# Tuning a minibinder against a family 19 glycoside hydrolase

The starting design is a 71-residue helical minibinder that lays its third helix across a largely hydrophobic patch, with helices 2 and 4 on either side. Its target is a glycoside hydrolase family 19 catalytic domain-containing protein from Archangiaceae. All structures and outcomes here are computed predictions, untested in the lab.

Target sequence: MPNCSEMQATELLPHLNAAMLEADITTPQRQAAFLAELAFVTGQLNMLEEPDSGEQYEGREDLGNVRPGDGSRYKGRGPLLLTGRANYRAAGKALGIDLENNPELAVNPEVGFRVAAWYWNSRDLNQVADQGDFEEVTRRFIGRDTVLPRHMVFYRRALSMLAH

Starting binder: MKEAFLRAAEKYRRFFTDYELAVLKAFIDNGQYKFAGIYIFMVIMKYSEENGHKDYGEAEKAFDEQLKAVS

Binder helix 3 covers target Phe154, Met161 and Leu162, helix 2 lies against target Leu13, and helix 4 passes target Arg157. Each candidate mutates the working design, meaning the best binder so far.

## The central helix and its flanks

A26E+F35I changes binder Ala26, which rests on target Leu13, and binder Phe35, which nestles among target Met20, Gln31, Leu35 and Leu162. This candidate is probably about as good a binder as the working design, and is not adopted. The glutamate reaches target Ala9, Thr10 and Leu13, while the isoleucine finds no lasting partner, so gains and losses may cancel.

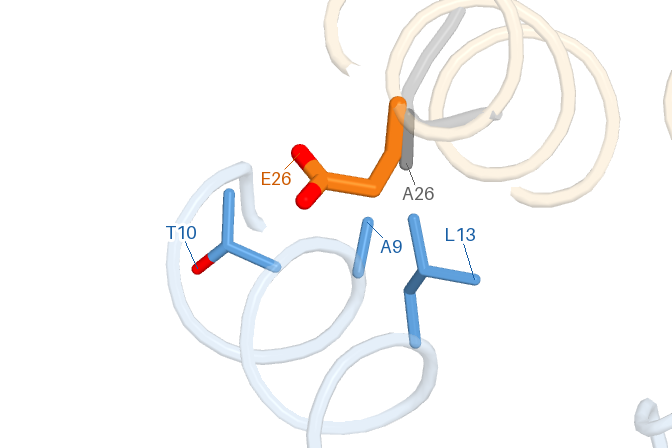
A26E beside target Ala9, Thr10 and Leu13, with the old side chain gray, the new one orange and target residues blue. Dashes in these pictures mark polar contacts in a single prediction; the text counts only contacts that most of the models share.

E60R+L67P replaces binder Glu60, which grazes target Val153 and Arg157, and binder Leu67, which leans on target Met161. The binder is expected to bind far less tightly, and cannot be placed reliably. Charge repulsion or a proline-distorted helix 4 could each be responsible.

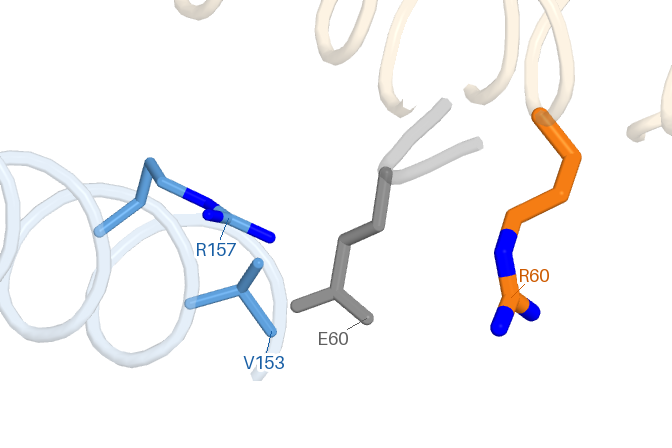
E60R, overlaid on the earlier design's pose, near target Val153 and Arg157.

A22H+G37F enlarges binder Ala22, against target Glu6, and binder Gly37, just within reach of target Met161. The candidate is predicted to underperform the working design. No dependable bound arrangement emerges, perhaps because one or both sites lack room.

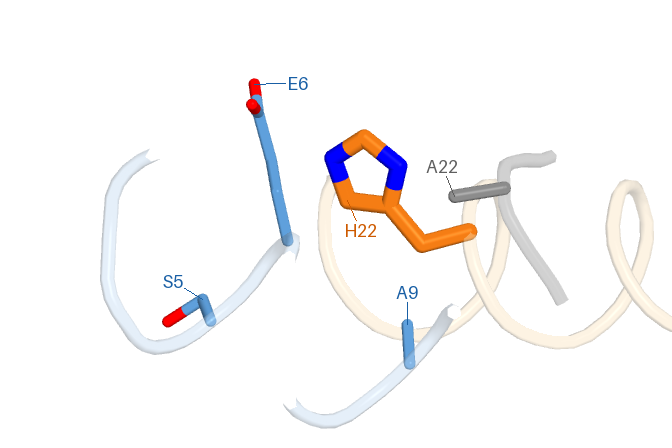
A22H with target Ser5, Glu6 and Ala9.

A26G+I38V trims binder Ala26, on target Leu13, and binder Ile38, among target Phe154, Ala158, Met161 and Leu162. The variant shows better predicted binding and becomes the working design. Glycine only brushes Leu13, while valine keeps Ala158, Met161 and Leu162. Less bulk may let the helices settle more comfortably, though this pair alone cannot apportion credit.

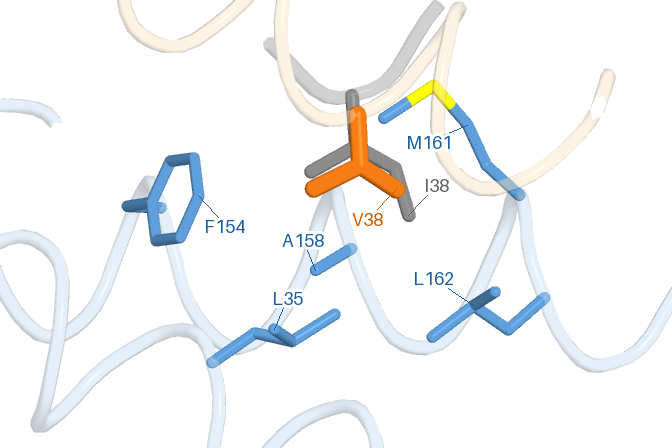
I38V among target Leu35, Phe154, Ala158, Met161 and Leu162.

## The target loop around Gln44

Y39V removes binder Tyr39, which lies against target Gln44 and hydrogen-bonds to its backbone. Built from the new working design, it is modelled as the weaker binder. Valine makes no persistent contact, and binder Val23, Phe27 and Met42 lose contacts too, suggesting a shift in seating.

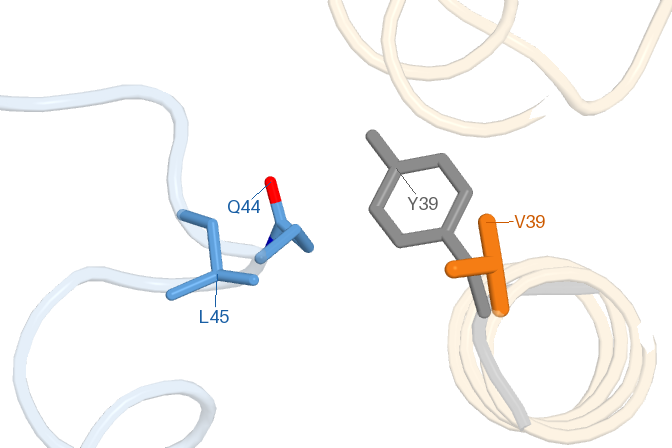
Y39V beside target Gln44 and Leu45.

Y19E+A22S alters binder Tyr19, which touches target Ala9, Leu45 and Asn46 and hydrogen-bonds to the Leu45 backbone, and binder Ala22, on target Glu6. The prediction is that the target will be bound far worse than by the working design. The binder's placement becomes uncertain. Trading an aromatic ring for a charge is a plausible cause, but the serine may contribute.

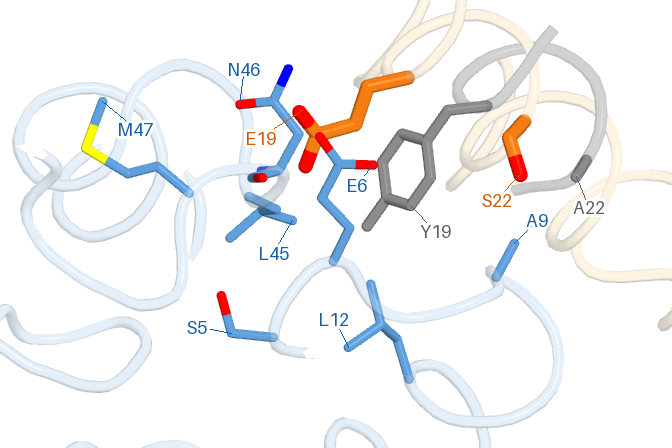
Y19E+A22S with target residues including Glu6, Ala9, Leu45 and Asn46.

## Target Arg157 and Gln44, on either side of helix 3

D64I replaces binder Asp64, a salt-bridge partner of target Arg157. Versus the working design, this is probably the weaker binder. Isoleucine has no stable hold on the target, so the cost may come from swapping a charge pair for an exposed greasy group.

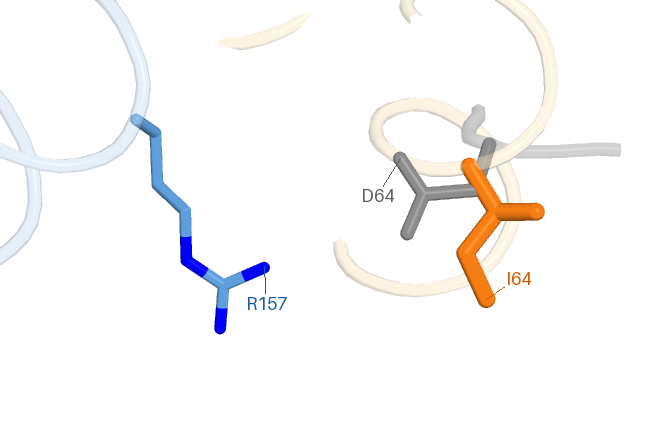
D64I near target Arg157.

E60K reverses the charge of binder Glu60, at the fringe of target Arg157. The binder is expected to bind less tightly. Lysine lies against the arginine, and repulsion between the positive charges likely outweighs that packing.

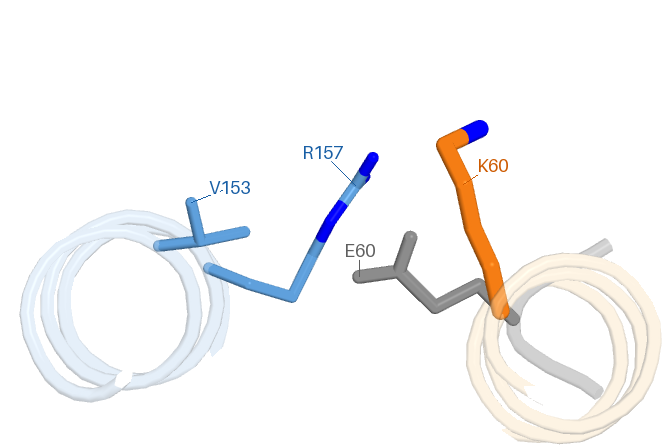
E60K with target Val153 and Arg157.

Y39N revisits binder Tyr39 and its hydrogen bond to the target Gln44 backbone. This candidate is predicted to outperform the working design and is carried forward. Asparagine has no regular partner, but binder Lys34, Phe63 and Leu67 pick up target Met161, Arg157 and His164, respectively. Some contacts lapse, including binder Asp64's salt bridge, which therefore looks dispensable.

Valine also gave up the tyrosine's contacts, so their loss cannot explain the difference. A polar side chain may simply suit this spot better than a branched hydrophobic one.

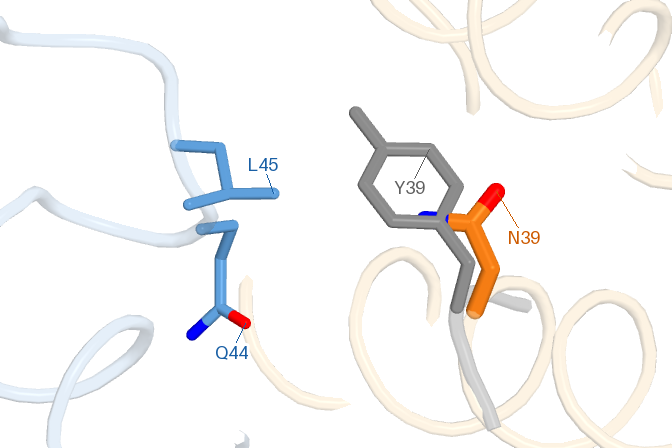
Y39N beside target Gln44 and Leu45.

E60I changes binder Glu60, which now forms a salt bridge with target Arg157. The variant shows much poorer predicted binding, with no trustworthy docked position. The glutamate may matter especially now that binder Asp64 has let go.

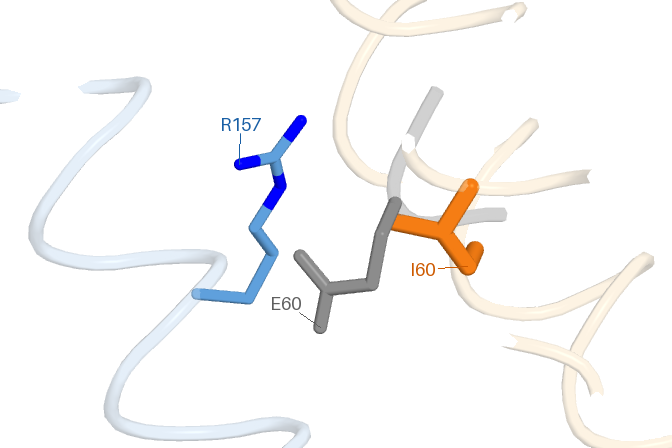
E60I near target Arg157.

## Helix 3 and the loop leading into it

V38I restores a methyl group to binder Val38, which sits on target Ala158, Met161 and Leu162. Made from the working design, it is computed to be much the weaker binder. Isoleucine touches the same residues, but binder Gln32 loses its hydrogen bond to target Asn17, and binder Phe35 and Met45 shed contacts while others form around helix 2. The extra bulk seems to displace the binder, supporting a role for valine in the earlier gain.

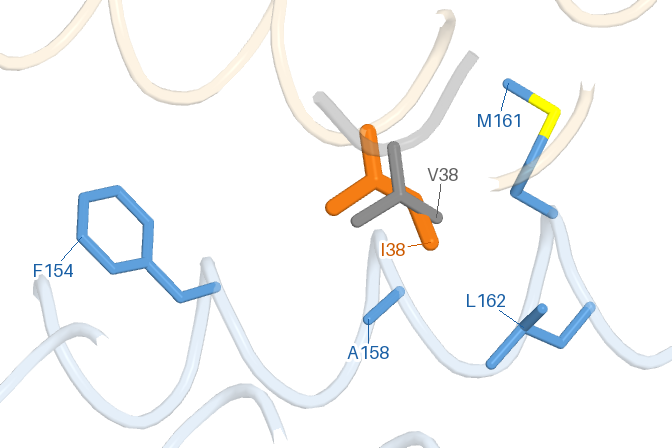
V38I among target Phe154, Ala158, Met161 and Leu162.

Q32N shortens binder Gln32, the loop residue hydrogen-bonded to target Asn17. Following this mutation, the target is predicted to be bound far worse. Asparagine settles on target Leu13 instead, and binder Phe35 and Met45 lose target Gln31 and Arg150, respectively. Presumably the shorter amide cannot reach its partner.

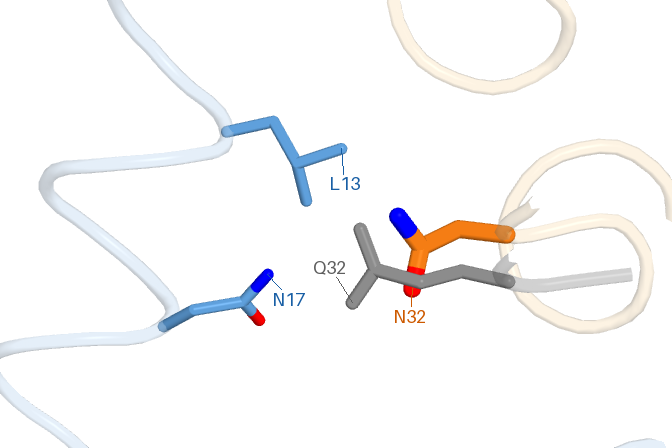
Q32N with target Leu13 and Asn17.

M42W enlarges binder Met42, lodged among target Ala39, Gln44 and Phe154. This candidate is probably a stronger binder than the working design and, on that prediction, replaces it. Tryptophan contacts target Ala39, Gly43 and Phe154 and hydrogen-bonds to the Gly43 backbone, although binder Lys46 leaves target Gln44. The indole likely suits this site by offering both a broad nonpolar face and an NH donor.

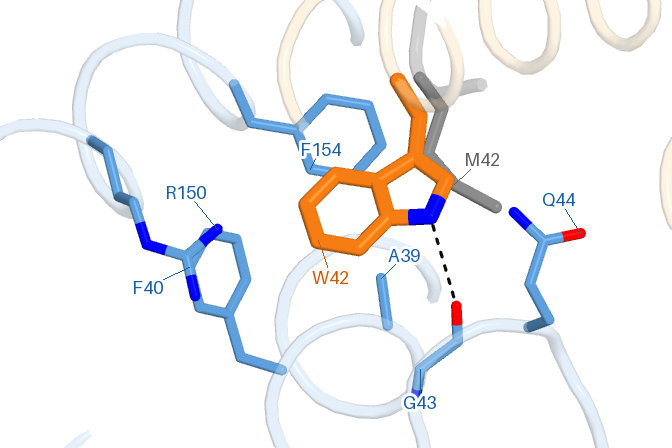
M42W with target residues including Ala39, Gly43, Gln44 and Phe154.

## Around target Gln44 and Phe154

E20H swaps binder Glu20, which now rests against target Gln44. The binder is expected to bind far less tightly, and no convincing complex results. That modest contact does not explain so large a drop.

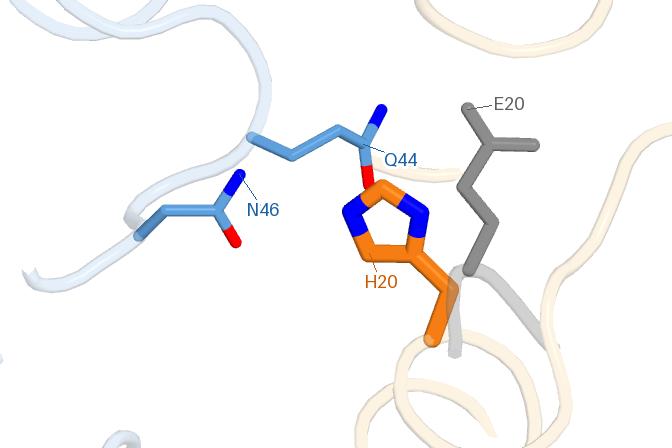
E20H, overlaid on the earlier design's pose, near target Gln44 and Asn46.

F41V+E49K changes binder Phe41, spread over target Val153, Phe154 and Arg157, and binder Glu49, beside target Arg150. The candidate is predicted to fall well short of the working design, with its position unresolved. Lost aromatic packing, a lysine facing an arginine, or both could be to blame.

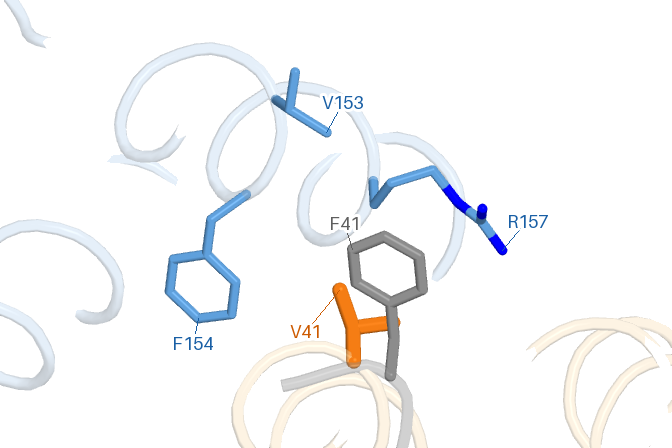
F41V with target Val153, Phe154 and Arg157.

W42F+L67F replaces binder Trp42, which touches target Ala39 and Phe154 and bonds to Gly43, and binder Leu67, on target Met161 and His164. The variant shows far poorer modelled binding. The new Phe42 still occupies the site but cannot donate the hydrogen bond. The new Phe67 keeps only Met161, and binder Phe63 and Ser71 lose target Ser160 and His164, respectively. Either mutation could account for the drop.

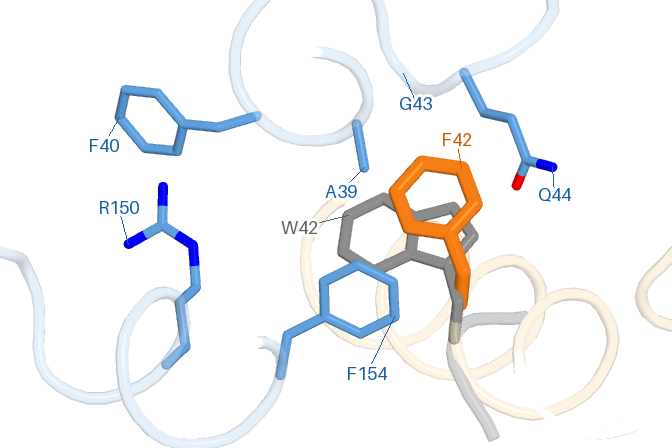
W42F with target residues including Ala39, Gly43, Gln44 and Phe154.

## The interface as a whole

The best design carries A26G+I38V+Y39N+M42W. It is predicted to bind far better than the start, and its interface is modelled with confidence.

Final binder: MKEAFLRAAEKYRRFFTDYELAVLKGFIDNGQYKFAGVNIFWVIMKYSEENGHKDYGEAEKAFDEQLKAVS

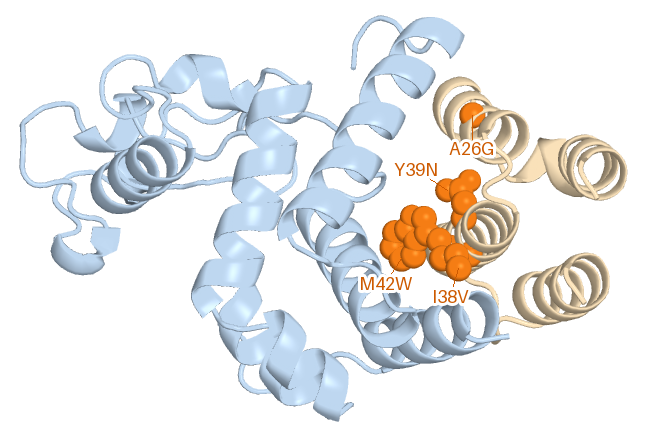
The final complex, with the target pale blue, the binder pale orange and side chains that differ from the start as orange spheres.

The predictions favor a closely fitted hydrophobic helix 3: a compact valine at binder position 38 against target Ala158, Met161 and Leu162, and tryptophan at 42 bonding to target Gly43. Binder Tyr19, Phe41 and Leu67 look worth keeping, though each was changed only alongside another mutation.

Around that core, they favor glutamine at binder position 32 to reach target Asn17, acidic residues at 60 and 64 near target Arg157, glutamate at 20, and asparagine over tyrosine or valine at 39. They argue against extra bulk at 38, a shorter amide at 32, and positive or aliphatic replacements for the acids facing target Arg157.